Client: A glutamate on one helix of my target, a bacterial CBS domain-containing protein, meets several side chains of my antibody Fv. What surrounds it?

The target is: MPIGEICNREVVVADTSLSVTEAAGLMRTHHVGDLVIVEDRGGRRHPVGILTDRDIAVEVVAAGVNPEALTAGDIMAAELATLGESEGLYEALRYMRDKGVRRMPVVDGDGALVGILTLDDLLTLFAEELTNVAKLLSRERQHETDVRR

The starting Fv is: VH: EVQLQESGPSLVKPSQTLSLTCSVTGDSISSDSWSWIRKFPGNKLEYMGYISYKGRTRYHPSLKSRISITRDTSKNQHYLQLSSVTTEDTATYYCANLGYDYWGEGTLVTVSA VL: DIVLTQSPATLSVTPGDSVSLSCRASQSVSNYLHWYQQKSHESPRLLIKYASTLQSGIPSRFSGSGSGTDFTLSINSVETEDFGMYFCQQGDTLDITFGGGTKLEIK

Co-folded model of the target and the binder:
Amino acid sequence: MPIGEICNREVVVADTSLSVTEAAGLMRTHHVGDLVIVEDRGGRRHPVGILTDRDIAVEVVAAGVNPEALTAGDIMAAELATLGESEGLYEALRYMRDKGVRRMPVVDGDGALVGILTLDDLLTLFAEELTNVAKLLSRERQHETDVRR
Amino acid sequence: EVQLQESGPSLVKPSQTLSLTCSVTGDSISSDSWSWIRKFPGNKLEYMGYISYKGRTRYHPSLKSRISITRDTSKNQHYLQLSSVTTEDTATYYCANLGYDYWGEGTLVTVSA
Amino acid sequence: DIVLTQSPATLSVTPGDSVSLSCRASQSVSNYLHWYQQKSHESPRLLIKYASTLQSGIPSRFSGSGSGTDFTLSINSVETEDFGMYFCQQGDTLDITFGGGTKLEIK
């Protein structure tokens, strides 16, 4: 199952020039703990980093540094792990486990942002599949009951 | 209580690499960011750089070609390496967390032939 | 880099005198200016954060004022334990810098 078909395509993004204060505002407004930082290349958005609320808390607020004078690019992690949209689900899960992350950007063959794969979305998907199996078993029991009349 | 302690050689020859260790007790280094600061003869302080709770580093631009800050979270230690030292690198070196005002005792390193 | 210029370089006073130490920034640092004290053979100690916020355990004779580019650390009635070096430090950027220091010494 290609992860590009199951990833969440509604990703909260920001560019590297967004101030840390504005980044915190986006996190609050969209109820997220991180932003995918992107650069525009040919009208497409390419992920270049991730900024988290803990980055802000630890590296800016706790450090006594002015969040209005800093940008997402100043404090984001420089190396970004990503998943290709054509990768299989189990390969993606192993890669995320090996990197120790609960979420990872999904990119196309050119490196442009397609979506984000999160552990929470995967758990929801697995719960839906288990529900479908249960419905199949219920339908089978109903069919047996109808025939036995 | 959080405590920081610098350790390493007190004398380094010119052109060698200065290597110092900061041992942290009372908290995990993976929960915060940690800095190196040095004080020159004449009482001038220079912020050298830091290593973040995720292991990301940022260095003073004048040192960027010579400095490396690393860590070993299993030993709860972070490290300073400064290559190609000269007598101008003679200073007292501190590891610190400026946000909580945690400082080591400092260690004097003299660069001399 | 943001340059912090402290004046005077040395201040000689008698215990009981009131003094003011100046820190001037080369560009606005808003209120992201902090003051440290360093006595002989000790590590620096934070006195004032955010220009005017006195830190826990610091005597009330210390106070800070200013914003933007001009900042002052004031000591009302200097005590013998106050002699030593005083540094300002800006946190307006991640490229943290310290002032050159003011030495407070006994006259």

Consultant: All structures and binding outcomes here come from computation, not measurement. Numbering is sequential along each chain, rather than by an antibody scheme; binder residues carry VH or VL, and the rest are the target's.

That glutamate, Glu59, hydrogen-bonds to VH Tyr50, rests against VH Ser52 and forms a salt bridge with VH Arg56. VH Tyr53 lies along the same helix, and VH Lys54 pairs with Asp55. VL covers the neighboring stretch from Gly64 to Pro67 and reaches Leu70 and Asp74.

Client: What does the first step, arginine in place of VH Tyr50, do?

Consultant: Predicted affinity is about unchanged. The arginine only grazes Glu59, losing the tyrosine's hydrogen bond, and VH Ser52 and VH Arg56 also lose their hold on that glutamate. A new bond from VH Ser33 to Glu59 may compensate. The starting design remains the running best.

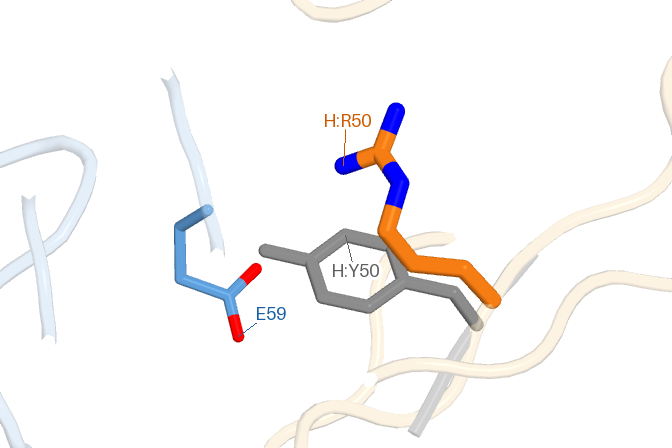
Arginine in place of VH Tyr50 beside Glu59, with the old side chain gray, the new one orange and target residues blue. In every panel, a dashed line is a polar contact in that particular model; the text counts only contacts that most of the models share.

Client: And serine in place of VL His34?

Consultant: It is predicted to be tolerated, with no gain, so it is not kept. The histidine's hydrogen bond to the Gly64 backbone disappears, as does VL Leu94's contact with Asp74. Neither seems essential.

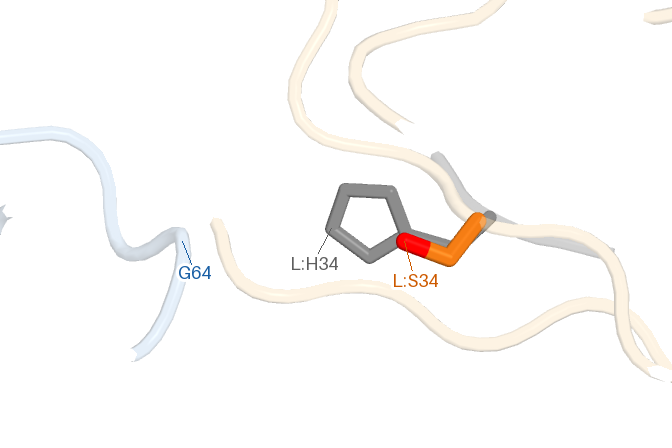
Serine in place of VL His34, near Gly64.

Client: What about arginine in place of VH Ser33, with glutamine in place of VL Gly91?

Consultant: Predicted binding stays level, and neither is retained. Where serine only brushed the helix, arginine forms a salt bridge with Glu59 and bonds to its backbone. Glutamine trades glycine's backbone bond with Asn66 for one to the Ala63 backbone, and leans on Val65. Losses elsewhere, including VH Tyr50's bond to Glu59, may offset these gains.

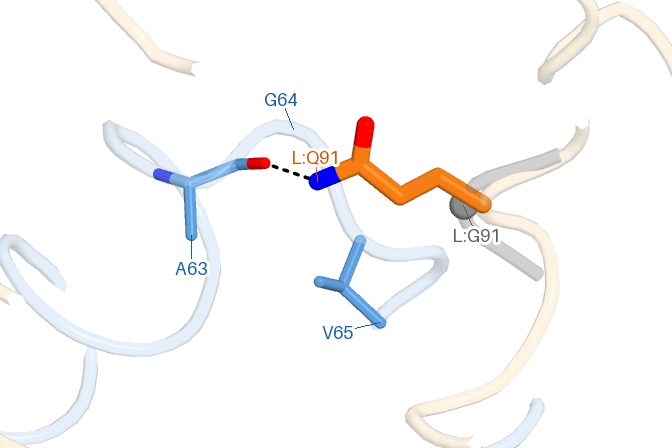
Glutamine in place of VL Gly91, with Ala63, Gly64 and Val65.

Client: Suppose we have asparagine in place of VH Ser33 and methionine in place of VL Gly91?

Consultant: That is a better predicted binder, and it becomes the running best. Asparagine reaches farther than serine, hydrogen-bonding to the Val58 backbone and resting against Glu59. Methionine preserves the backbone bond with Asn66. Bonds from VH Ser31 to Arg54 and VL His34 to Gly64 are lost. The credit belongs to the pair, since neither substitution is isolated.

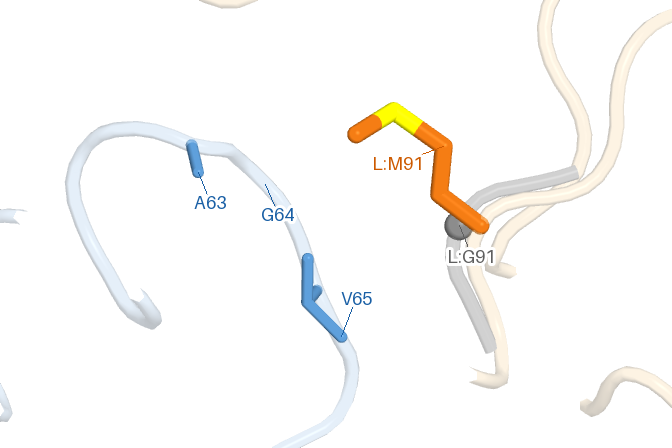
Methionine in place of VL Gly91, with Ala63, Gly64 and Val65.

Client: How does lysine in place of VH Ser52 fare?

Consultant: Predicted affinity decreases sharply, so serine stays. The variant has no reliable modelled pose. Serine sits against Glu59, and there may be no room for a long side chain, even one of complementary charge.

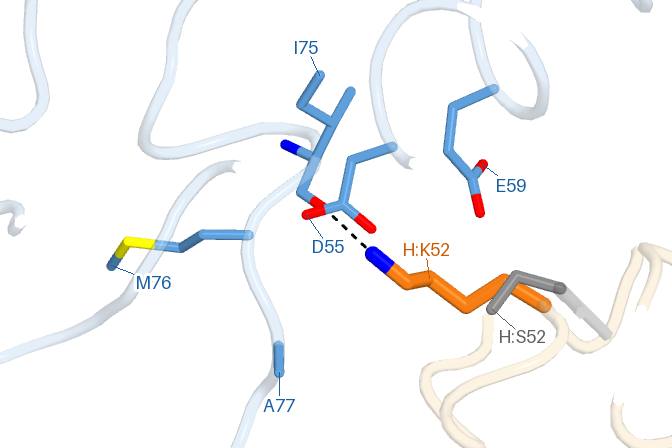
Lysine in place of VH Ser52, with Asp55, Glu59 and Ile75.

Client: And asparagine in place of VL Thr93?

Consultant: This is an equivalent predicted binder, leaving the running best unchanged. Both residues skim Val65, and asparagine also skims Leu70. VH Asn33 loses its bond to Val58 at no apparent cost.

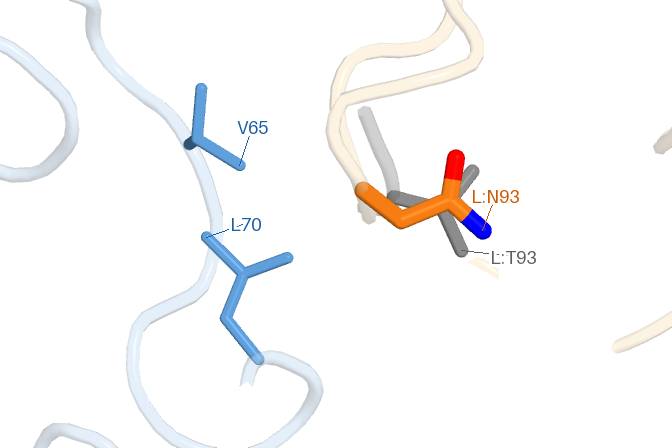
Asparagine in place of VL Thr93, near Val65 and Leu70.

Client: What happens with arginine in place of VH Tyr53?

Consultant: It is predicted to be damaging and is dropped. Tyrosine covers Arg54, Asp55, Val58 and Glu59, hydrogen-bonding to both the side chain and backbone of Asp55. Arginine gains a salt bridge to Asp55 but covers less of the helix and brings positive charge close to Arg54. Repulsion and reduced packing plausibly contribute, and VH Arg56 also loses its salt bridge to Glu59.

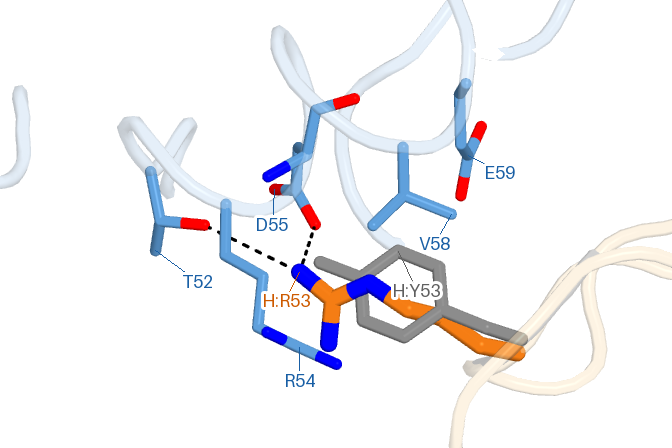
Arginine in place of VH Tyr53, with Arg54, Asp55, Val58 and Glu59.

Client: How about tryptophan in place of VL Asp92, together with asparagine in place of VL Thr93?

Consultant: Predicted affinity increases, and both join the running best. Aspartate offered a hydrogen bond to Asn66. Tryptophan lies against Asn66 and Ala69 and takes over the backbone bond with Asn66 from VL Met91. VL Asn93 stays peripheral and was neutral alone, so the broad ring is the likelier contributor, though the two may cooperate.

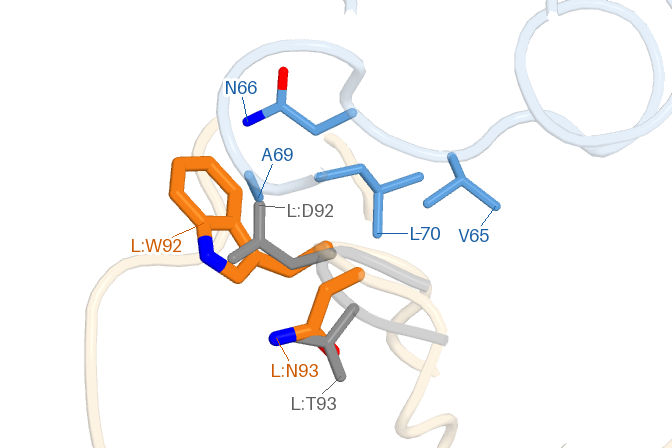
Tryptophan in place of VL Asp92 and asparagine in place of VL Thr93, with Val65, Asn66, Ala69 and Leu70.

Client: What of tryptophan in place of VH Asp32, plus valine in place of VL Leu94?

Consultant: The result is a poorer predicted binder, and neither is kept. Tryptophan, like aspartate, hardly reaches the target. The shorter valine retains Leu70 but loses leucine's contact with Val65. That may explain the decline, but either substitution could be responsible.

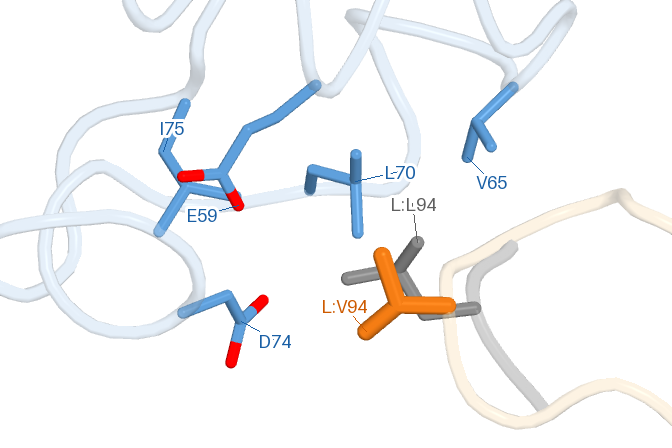
Valine in place of VL Leu94, with Val65, Leu70 and Asp74.

Client: And restoring serine in place of VH Asn33 and threonine in place of VL Asn93?

Consultant: That is predicted to be severely damaging, so both asparagines stay. No dependable pose emerges, and their light contacts in the running best do not explain so large a fall. The earlier neutral exchange at VL 93 points tentatively toward VH 33.

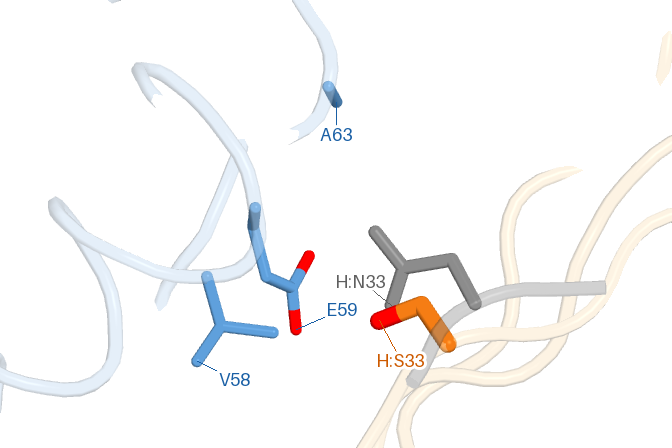
Serine in place of VH Asn33, with Val58, Glu59 and Ala63.

Client: What does methionine in place of VL Tyr32 give?

Consultant: A far poorer predicted binder, which is discarded. Tyrosine lies across Gly64, Val65 and Asn66. A flexible chain may be unable to replace that flat ring, although the variant's placement is too uncertain to tell.

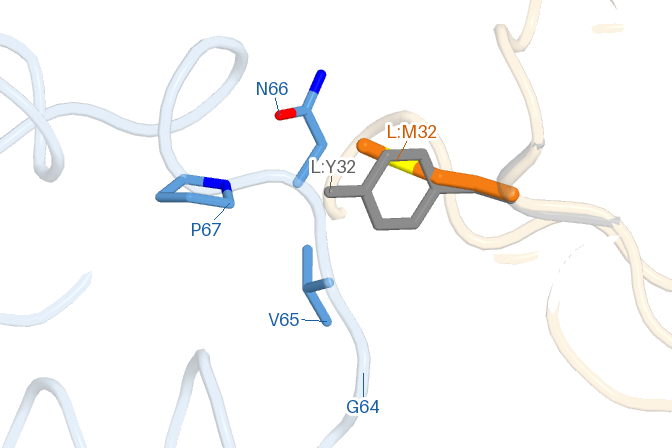
Methionine in place of VL Tyr32, laid onto the earlier design's pose, with Gly64 through Pro67.

Client: And leucine in place of VH Tyr100?

Consultant: Predicted affinity increases greatly, making this the running best. Neither residue steadily touches the target, so direct contact does not explain it. Elsewhere, VH Leu98 settles against Ala63, VH Asn33 regains its bond to Val58, and Glu59 rests against VH Tyr50 instead of VH Ser52 and VH Tyr53. Perhaps the smaller residue lets the third VH binding loop seat differently.

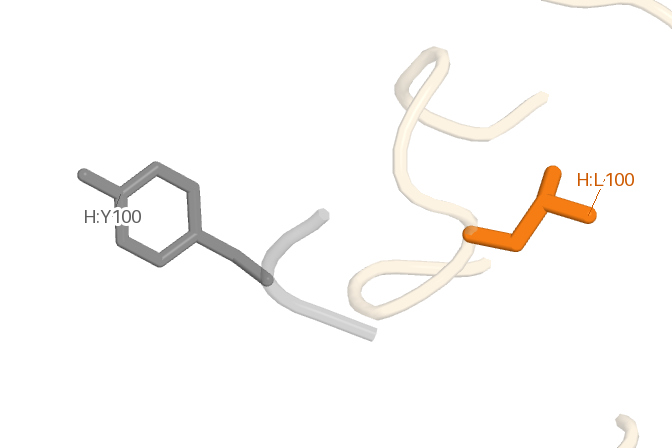
Leucine in place of VH Tyr100, with the old binder laid onto the new pose and no target residue near enough to draw.

Client: What follows from tyrosine in place of both VH Asn33 and VL Leu94?

Consultant: Predicted affinity decreases steeply, and the pair is dropped. VH Tyr33 bonds to Glu59 instead of the Val58 backbone. VL Tyr94 keeps leucine's contacts, adds Ile75 and bonds to the Glu59 backbone. However, VH Tyr50 loses Glu59, and VH Tyr53 loses its bond to the Asp55 backbone. The added rings may displace better-placed partners.

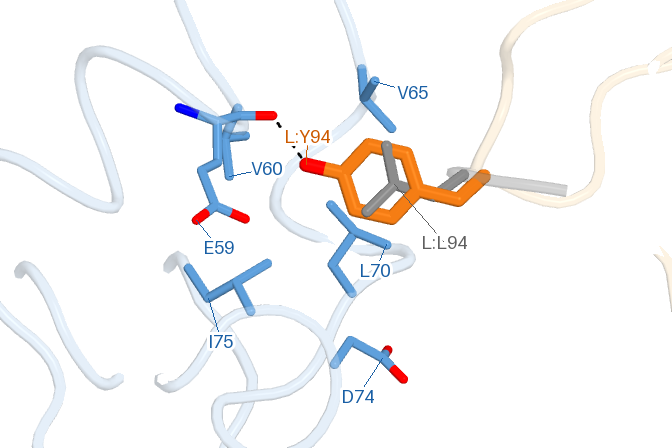
Tyrosine in place of VL Leu94, with Glu59, Val65, Leu70 and Ile75.

Client: And valine in place of VH Asn33, alone?

Consultant: It is a poorer predicted binder, so asparagine remains. Valine's side chain cannot hydrogen-bond and merely grazes Val58 and Glu59, while VH Tyr50 stops packing against Glu59. Asparagine's overall fit probably matters, since its bond to Val58 has lapsed before without harm.

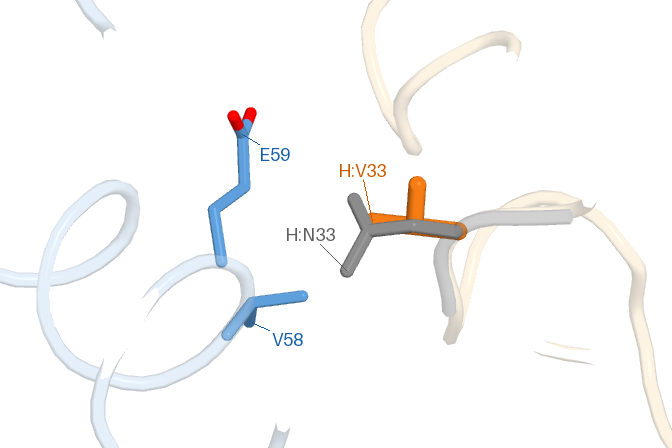
Valine in place of VH Asn33, beside Val58 and Glu59.

Client: How do glycine in place of VH Ser30 and asparagine in place of VH Tyr53 fare?

Consultant: Together they are predicted to be highly damaging and are not kept. Glycine, like serine, only brushes Arg54. Asparagine gives up the ring's packing and its bonds to Asp55, while VH Asn33 and VH Tyr50 lose their bonds to the helix. Removing the ring is the likelier cause, though glycine could also loosen its loop.

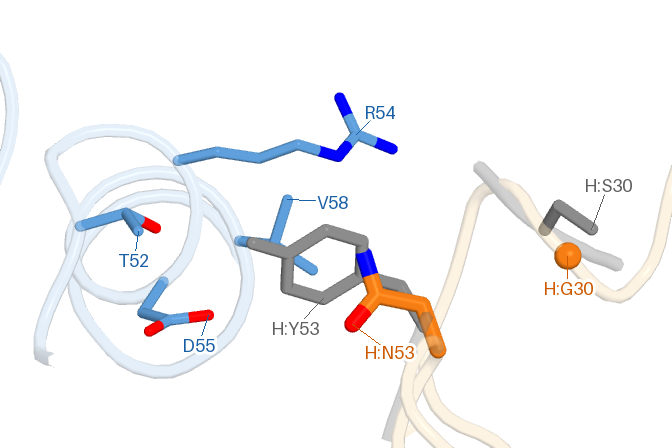
Asparagine in place of VH Tyr53 and glycine in place of VH Ser30, with Arg54, Asp55 and Val58.

Client: What about lysine in place of VL Tyr32, with alanine in place of VL Leu94?

Consultant: This is a much poorer predicted binder, and the running best stands. Lysine keeps contact with Asn66 but loses Gly64 and Val65, alanine scarcely reaches Val65 or Leu70, and VL Met91 leaves Ala63. Lost nonpolar packing is a plausible cause, but it cannot be apportioned between the substitutions.

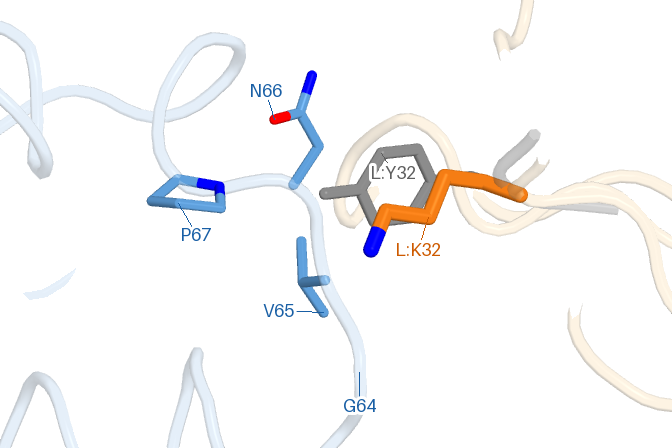
Lysine in place of VL Tyr32, with Gly64 through Pro67.

Client: Which design is best overall?

Consultant: The one carrying VH Asn33 and Leu100 with VL Met91, Trp92 and Asn93. It is a far better predicted binder than the start, with a confidently modelled interface: VH: EVQLQESGPSLVKPSQTLSLTCSVTGDSISSDNWSWIRKFPGNKLEYMGYISYKGRTRYHPSLKSRISITRDTSKNQHYLQLSSVTTEDTATYYCANLGLDYWGEGTLVTVSA VL: DIVLTQSPATLSVTPGDSVSLSCRASQSVSNYLHWYQQKSHESPRLLIKYASTLQSGIPSRFSGSGSGTDFTLSINSVETEDFGMYFCQQMWNLDITFGGGTKLEIK

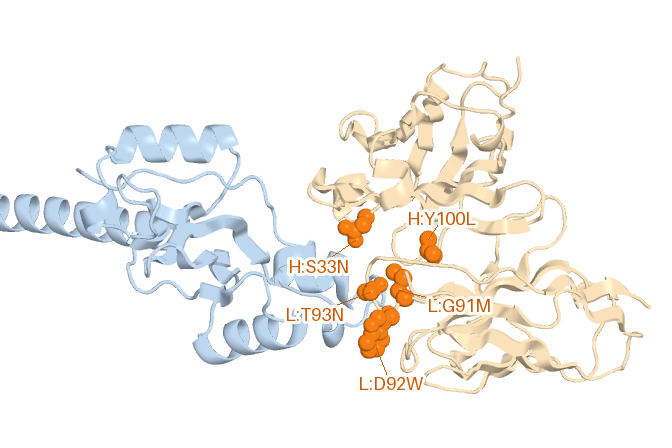
The final complex, with the target pale blue, the binder pale orange and side chains that differ from the start as orange spheres.

Client: So what does this target want from a binder?

Consultant: Along the helix, the predictions favor a ring that also hydrogen-bonds at VH 53, a compact amide at VH 33 and a small residue at VH 52. VH Lys54, Arg56 and Arg58 meet the acidic Asp55, Glu59 and Asp74 respectively, though no step substitutes them. VH Tyr50 also bonds to Glu59, but is replaceable by arginine in the starting design.

From Ala63 to Leu70, they favor broad aromatic and nonpolar surfaces: VL Tyr32, Met91, Trp92 and Leu94, joined by VH Leu98. Away from direct contact, they strongly prefer leucine to tyrosine at VH 100.

They argue against crowding Glu59, placing positive charge beside Arg54, and removing the rings at VH 53 or VL 32. Shortening VL Leu94 also looks unfavorable, although that evidence comes only from paired substitutions.